The target is a DUF4878 domain-containing protein from Chitinophaga.

Target sequence: MKYLILFCFTLLVTNCDAQTSPVNVVKEYLSAIDSFDYVKAKKLLILNDNNLKSLQNIKKASDSMTPSKRAKYLSNKKVYHFKEEKVSAETAKIIATNNQGDFTVAIVFNLKKVGNKWLINDYTSDI

Starting nanobody, numbered sequentially along the chain: QVQLVETGGGSVQAGDSLTLSCAASERSSDIEIMGWYRQVPGKEREPVAALNVDNGSKNYADSVEGRFTISRDNAKNTMYLRMSSLKPEDTAVYYCAAALGSIVIFFWQYWGQGTQVTVSS

Backbone model:
Amino acid sequence: MKYLILFCFTLLVTNCDAQTSPVNVVKEYLSAIDSFDYVKAKKLLILNDNNLKSLQNIKKASDSMTPSKRAKYLSNKKVYHFKEEKVSAETAKIIATNNQGDFTVAIVFNLKKVGNKWLINDYTSDI
Amino acid sequence: QVQLVETGGGSVQAGDSLTLSCAASERSSDIEIMGWYRQVPGKEREPVAALNVDNGSKNYADSVEGRFTISRDNAKNTMYLRMSSLKPEDTAVYYCAAALGSIVIFFWQYWGQGTQVTVSS
């Protein structure tokens, strides 16, 4: 009985430590978008109307690319810089910046903790 | 397919003002970013200004900041570039551009054919 309880407690702690951080969720989302992996990207969102519409619009844009534009997009690796603006127990704000050649782009992600998982609630962009 | 049509180009004197217009034809609700570029003969096309149509954020090239204003009329699907205190160095072909989807997958999907602006001293 005593050793069984210790074993189960150790496994539960290890499992809890495997949860992703808010900044890692944003990194995974941007990586999924950049590789046209919308199944993976969708799993990182809170499934509200605005997020689903935004993802659909992103997919429409990528589907409209010619093969040469798609290849050029994939060859131009994006480098994001991340800033944790505010992180609490239940909410987070992460700022991702990227130099898109001609303009500096800032994307503000707001995340909520849902159960033990961080998910993107919304995001907006500044040019 | 969205078509962009620039108007308002012409010849003016240094110190004058000129307003360029860029009308978008259809699928304008899918456009999230619009911008202006210019090209001087013998040089690469360079950015002038950009506008996020959803939240209204704007960005300007250093050479035009304080003199040029980008704006949009949501009802007309038309973007404007008001150019004030024009200099001979502003002489170029001006192009409007539009990006669909999101800034996350940003690229300039559509370009206009360009309009000439000539500023004489």

All structures and binding outcomes here are computed predictions, not measurements.

Problem 1. Is K58→T + V104→F predicted to enhance the nanobody's binding?

Solution. Yes, greatly, and this becomes the running best. In CDR3, V104 touches target L30, I33 and Y123. Phenylalanine leaves I33 but adds Y29, I58, I107 and F109, plausibly filling this hydrophobic pocket better. CDR2 residue 58 only grazes target I127 either way, though neither mutation is tested alone.

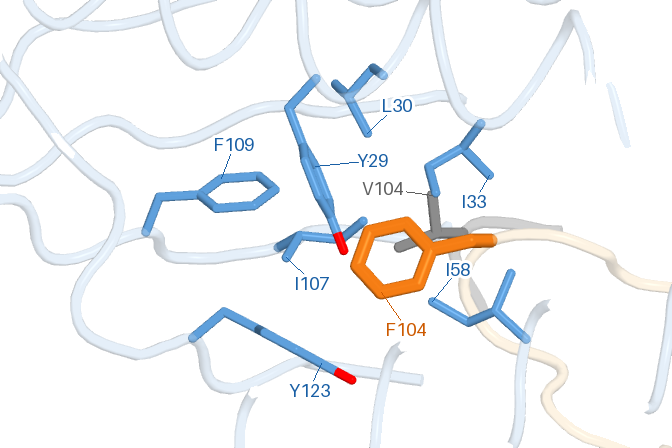
V104→F among target Y29, L30, I107 and Y123, with the old side chain gray, the new one orange and target residues blue. Only one of the repeated predictions is pictured each time, with dashes for its possible hydrogen bonds; a bond that most other predictions lack is treated as absent in the text.

Problem 2. True or false: I103→M would cost predicted binding.

Solution. True, a great deal. CDR3's I103 lies against target V105, I107, S125 and I127, whereas methionine yields no reliable complex. Both are hydrophobic, so isoleucine's branched shape may matter.

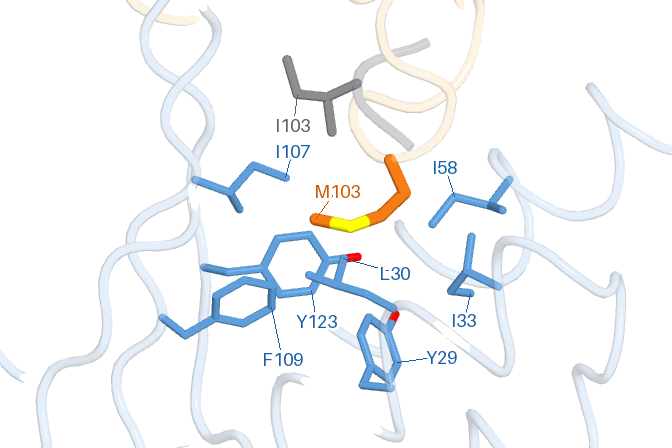
I103→M with target L30, I107 and Y123.

Problem 3. Does the modelled binder bind better with L100→N?

Solution. No, far worse. This CDR3 residue touches target A61 before and after, but the binder shifts, and its Y37 and W108 leave target F103. The local contact does not explain the shift.

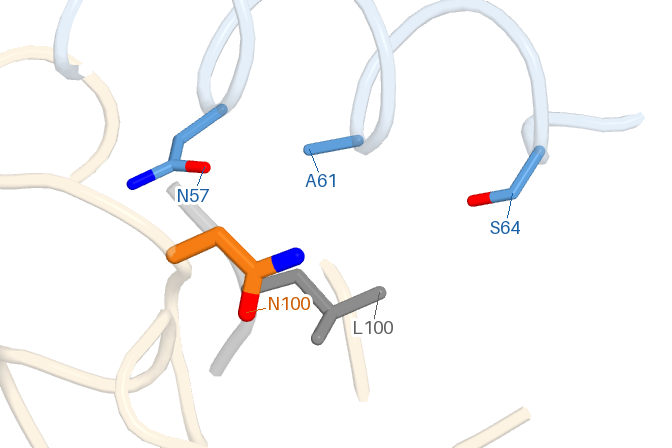
L100→N near target N57, A61 and S64.

Problem 4. Does T58→I + F104→P enhance predicted binding?

Solution. No, it reduces it sharply, leaving no dependable pose. CDR2's T58 has little contact to lose. Proline removes the pocket-filling ring and restricts a backbone that hydrogen-bonds to target Y73 and K78, making it the likelier cause.

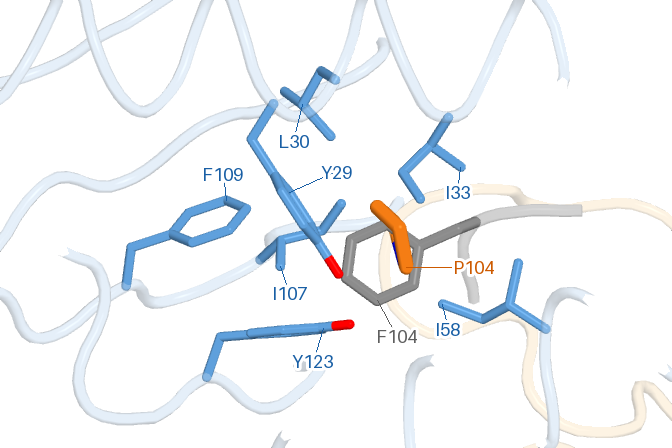
F104→P with target Y29, L30, I107 and Y123.

Problem 5. True or false: A50→P + F107→I would weaken computed binding.

Solution. True. CDR2 residue 50 still meets target F103 and I127, but neighboring binder N59 loses F103. In CDR3, F107 spans target A61 and M65, while the smaller isoleucine reaches only M65. Either loss could matter.

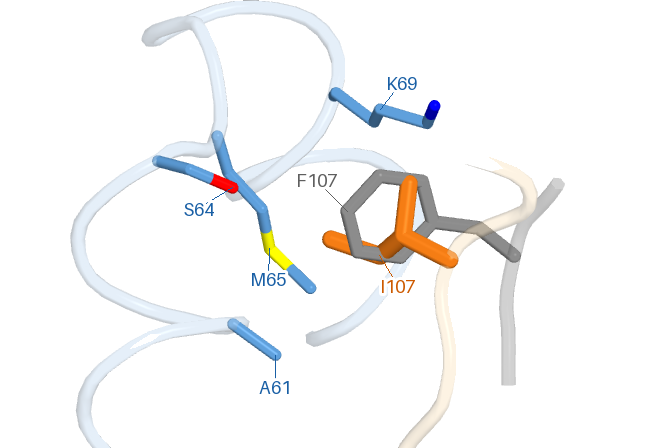
F107→I beside target A61 and M65.

Problem 6. Is the binder expected to bind better with L100→W + I103→F?

Solution. No, far worse, and no credible pose emerges. These CDR3 positions ordinarily rest on target A61 and the patch around I107, respectively. Two aromatic side chains may be too bulky here.

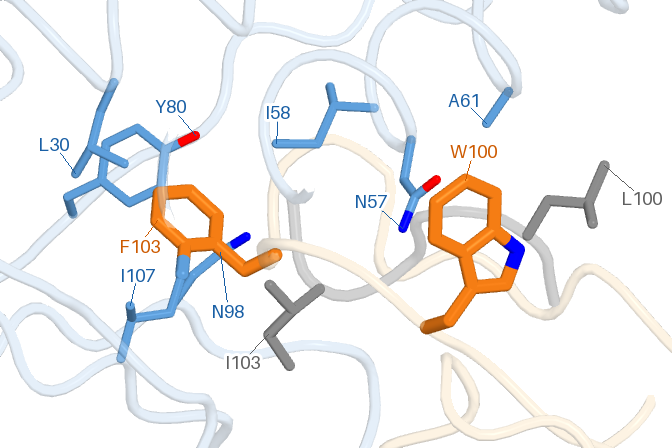
L100→W + I103→F with target I58, A61 and I107.

Problem 7. Does D54→R + L100→E + I105→L enhance modelled binding?

Solution. Yes, and all three carry forward. In CDR3, residue 100 trades contact with target A61 for a salt bridge to K60, which binder D30 gives up. Residue 105 keeps target I58 and Y73 while exchanging I33 and F36 for A61, S62 and M65. CDR2 residue 54 makes no lasting contact in either form. The gain cannot be assigned to one mutation.

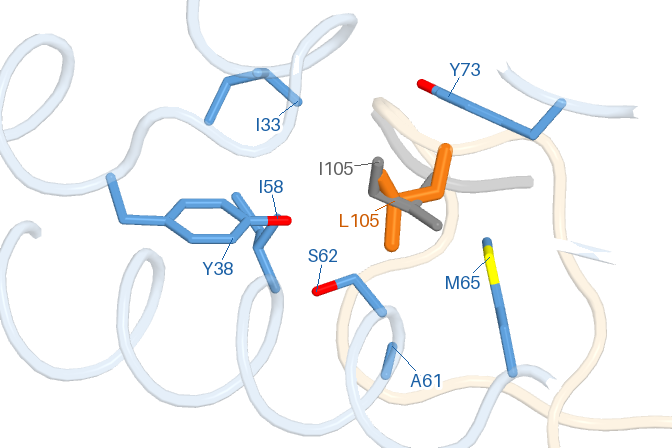
I105→L among target I58, A61, M65 and Y73.

Problem 8. True or false: F104→L would cost predicted binding.

Solution. False; it gains binding and becomes the running best. Leucine keeps target L30, I107 and Y123, drops Y29, I58 and F109, and picks up I33. Backbone hydrogen bonds form from binder L104 to target K78 and from binder L105 to target Y73. The smaller side chain may let CDR3 settle more comfortably.

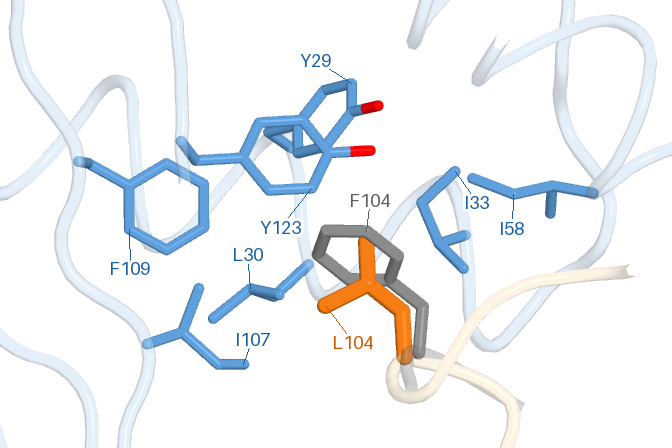
F104→L among target L30, I33, I107 and Y123.

Problem 9. Does the binder bind better in the model with N52→H + S102→R?

Solution. No, far worse. CDR2's H52 keeps a hydrogen bond to the backbone of target S125 but loses the one to its side chain. In CDR3, arginine leaves serine's spot on target I58 for N50, N51, S54, D122 and Y123. The binder moves, breaking its A50 contact with target I127 and its N55 bond to S125. The new contacts apparently do not compensate.

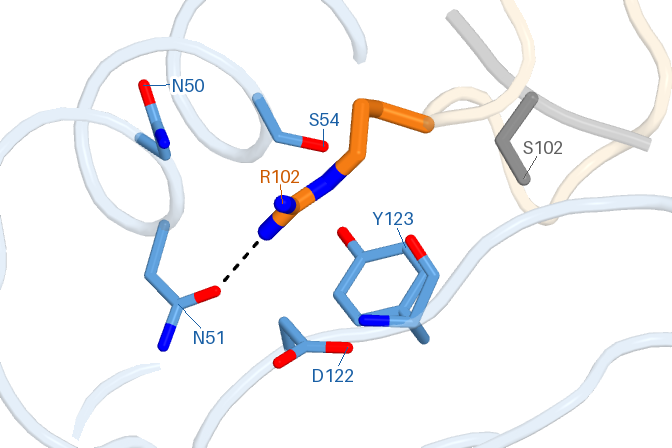
S102→R near target N51, S54 and Y123, with the old binder overlaid on the new pose.

Problem 10. Is G101→T + S102→G predicted to enhance binding?

Solution. Yes, and both join the running best. In CDR3, T101 rests on target I58, which G101 only brushed, while residue 102 leaves I58 and merely skims S125. The loop now sits differently: binder I103 occupies the pocket around target L30 and Y123, L104 lies on I58, A61, S62 and Y73, and L105 reaches Y80, N98 and V105. Glycine's flexibility may permit this arrangement, with threonine taking over at I58.

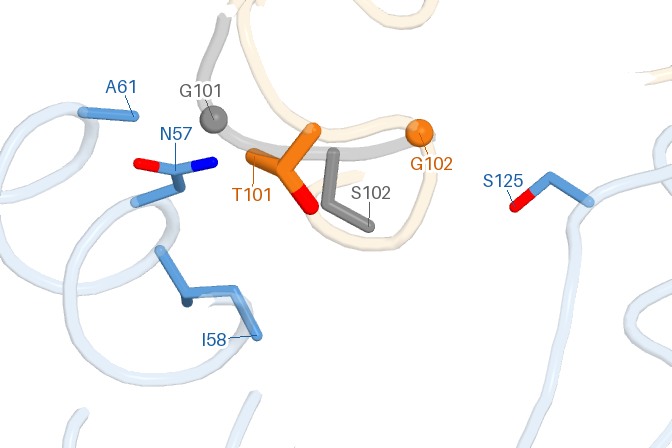
G101→T + S102→G with target I58 and S125.

Problem 11. True or false: S57→E + F106→L would reduce expected binding.

Solution. True, severely. CDR2's S57 touches target D126 and hydrogen-bonds to the I127 backbone. Glutamate loses that bond and brings a negative charge near D126, probably repelling it. CDR3 residue 106 moves from target Q100 and G101 to I58 and Y73 as the pose changes, and framework Y37 loses target D102.

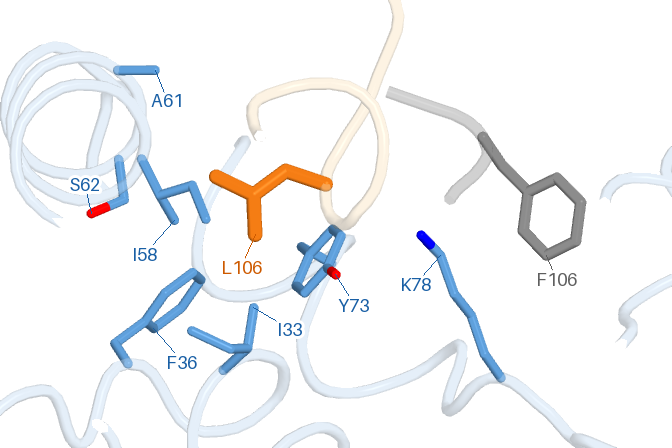
F106→L near target I58, Y73 and K78, with the old binder overlaid on the new pose.

Problem 12. Is binding predicted to be better with S57→T + I103→V?

Solution. No, far worse. CDR2's T57 keeps the bond to target I127 but loses D126. The binder shifts, and V103 lies on target N57 and A61, outside the pocket that I103 fills. Valine may be too small to anchor CDR3, although threonine could share the blame.

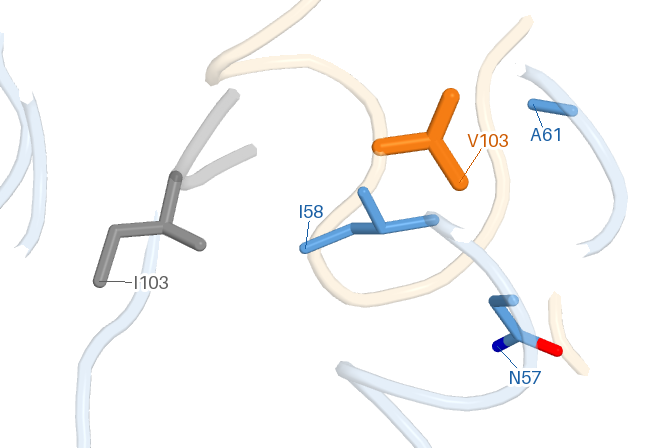
I103→V near target N57 and A61, with the old binder overlaid on the new pose.

Problem 13. Does R27→L enhance computed binding?

Solution. No, binding is essentially unaltered, and R27 stays. Neither side chain at this CDR1 position engages the target consistently, which probably explains the tolerance.

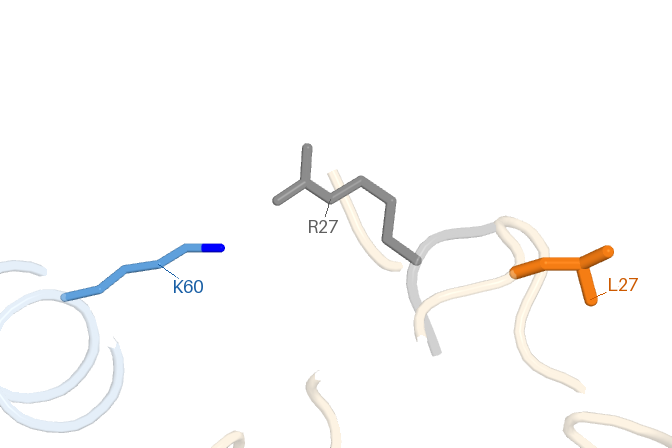
R27→L with target K60.

Problem 14. True or false: I33→L + S57→E + L104→P would cost modelled binding.

Solution. True, heavily. CDR1 residue 33 slips from target I127 to S125, and CDR2's E57 again faces the like charge of target D126. In CDR3, proline gives up leucine's contacts with target I58, A61, S62 and Y73, touching only I33. The pose shifts, and binder N55 loses its bonds to target T124 and S125. Any of the three could contribute.

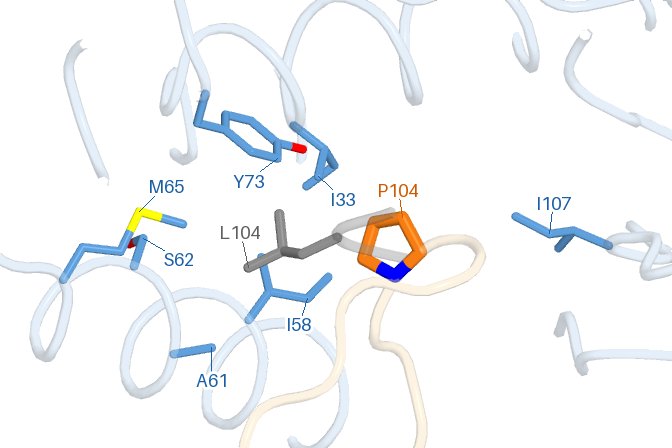
L104→P with target I33, I58, A61 and Y73.

Problem 15. Does the binder bind better, as predicted, with E100→Q?

Solution. No, about the same, so E100 stays. Glutamine keeps this CDR3 position against target N57 but loses K60, salt bridge included. That charge pair therefore seems dispensable.

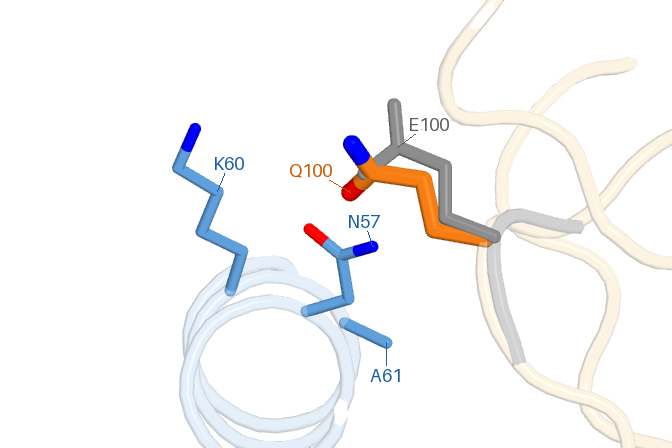
E100→Q near target N57 and K60.

Problem 16. Does S57→P + F107→L enhance predicted binding?

Solution. No, it reduces it. In CDR2, proline still touches target D126 but has no hydrogen-bond donor for the I127 backbone, and binder N55 loses its bond to S125. In CDR3, L107 keeps target M65 but misses A61, as isoleucine did. Both changes plausibly loosen the fit.

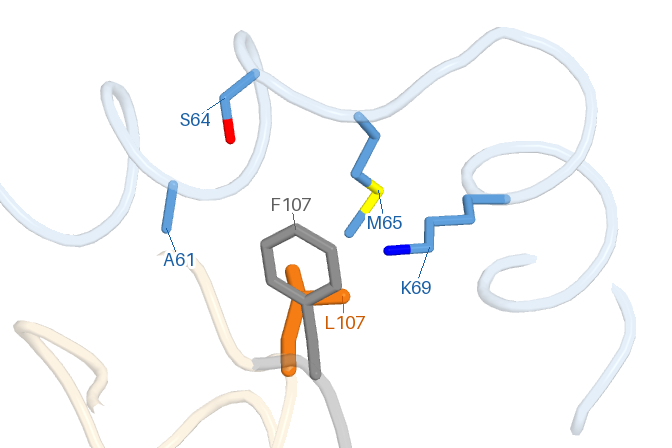
F107→L beside target A61 and M65.

Problem 17. True or false: T58→K + E100→L + L104→I would weaken computed binding.

Solution. True, by a wide margin. CDR2 residue 58 remains peripheral, while CDR3's L100 touches target K60 without a salt bridge and loses N57. Residue 104 leaves target A61, S62 and Y73 for the L30 pocket, and binder I103 returns to V105, S125 and I127. Reverting to the earlier loop arrangement may account for the loss.

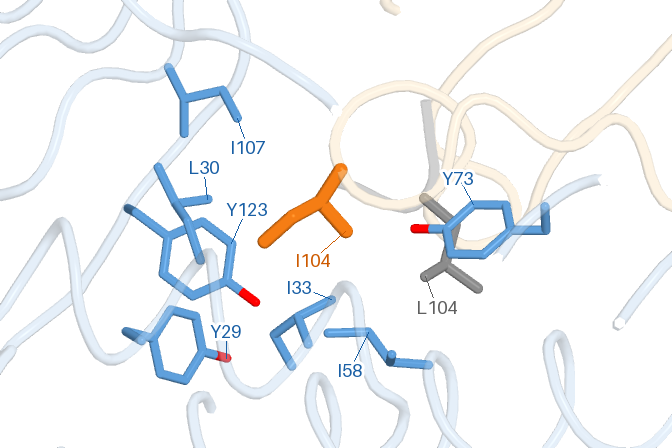
L104→I among target Y29, L30, I107 and Y123.

Problem 18. Is the binder expected to bind better with A50→Y + L105→I + F106→V?

Solution. No, far worse. CDR2's Y50 keeps alanine's contacts with target F103 and I127, but framework Y37 and P47 lose target D102, perhaps through crowding. In CDR3, I105 keeps target V105 and gains I127, but loses Y80, N98 and the backbone bond to Y73. V106 scarcely reaches target Q100, where phenylalanine covers both Q100 and G101.

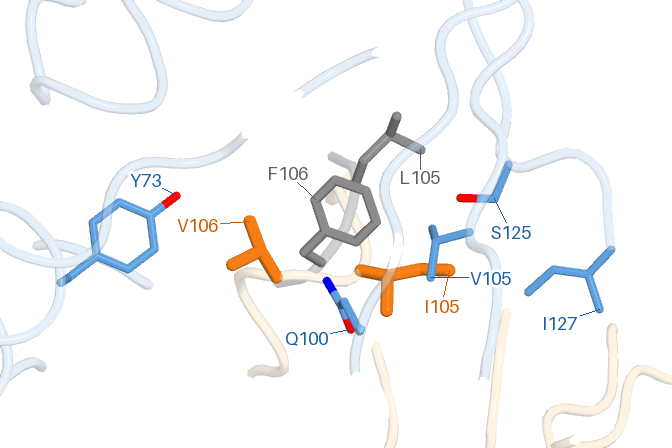
L105→I + F106→V near target Q100, V105 and I127, with the old binder overlaid on the new pose.

The best overall is design 10, with a confidently modelled interface and far better predicted binding than the start. It carries D54→R + K58→T + L100→E + G101→T + S102→G + V104→L + I105→L.

Final sequence: QVQLVETGGGSVQAGDSLTLSCAASERSSDIEIMGWYRQVPGKEREPVAALNVRNGSTNYADSVEGRFTISRDNAKNTMYLRMSSLKPEDTAVYYCAAAETGILLFFWQYWGQGTQVTVSS

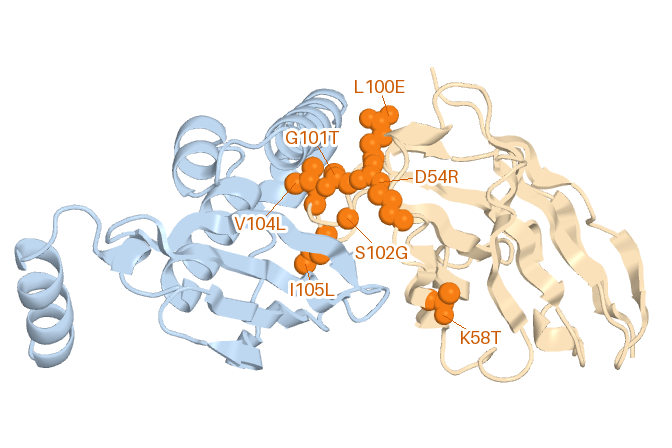
The final complex, with the target pale blue, the binder pale orange and side chains that differ from the start as orange spheres.

The predictions favor a hydrophobic CDR3 in which shape matters. Following T101 and G102, binder I103 fills the pocket of target Y29, L30, I33, I58, I107 and Y123. Binder L104 covers target I58, A61, S62 and Y73, and L105 meets Y80, N98 and V105. Phenylalanines at 106 and 107 reach target Q100 and G101, and A61 and M65, respectively.

They also favor retaining the small polar CDR2 residues N52, N55 and S57, which hydrogen-bond along target T124 to I127, together with A50 against target F103 and I127 and framework Y37 against D102. Binder position 27 tolerates leucine, and 100 accepts glutamate or glutamine.

The clearest changes to avoid are methionine at 103 and asparagine at 100. On evidence from combined mutations, the predictions also disfavor other replacements at 103, proline at 104, glutamate or proline at 57, arginine at 102 and smaller side chains at 106 or 107.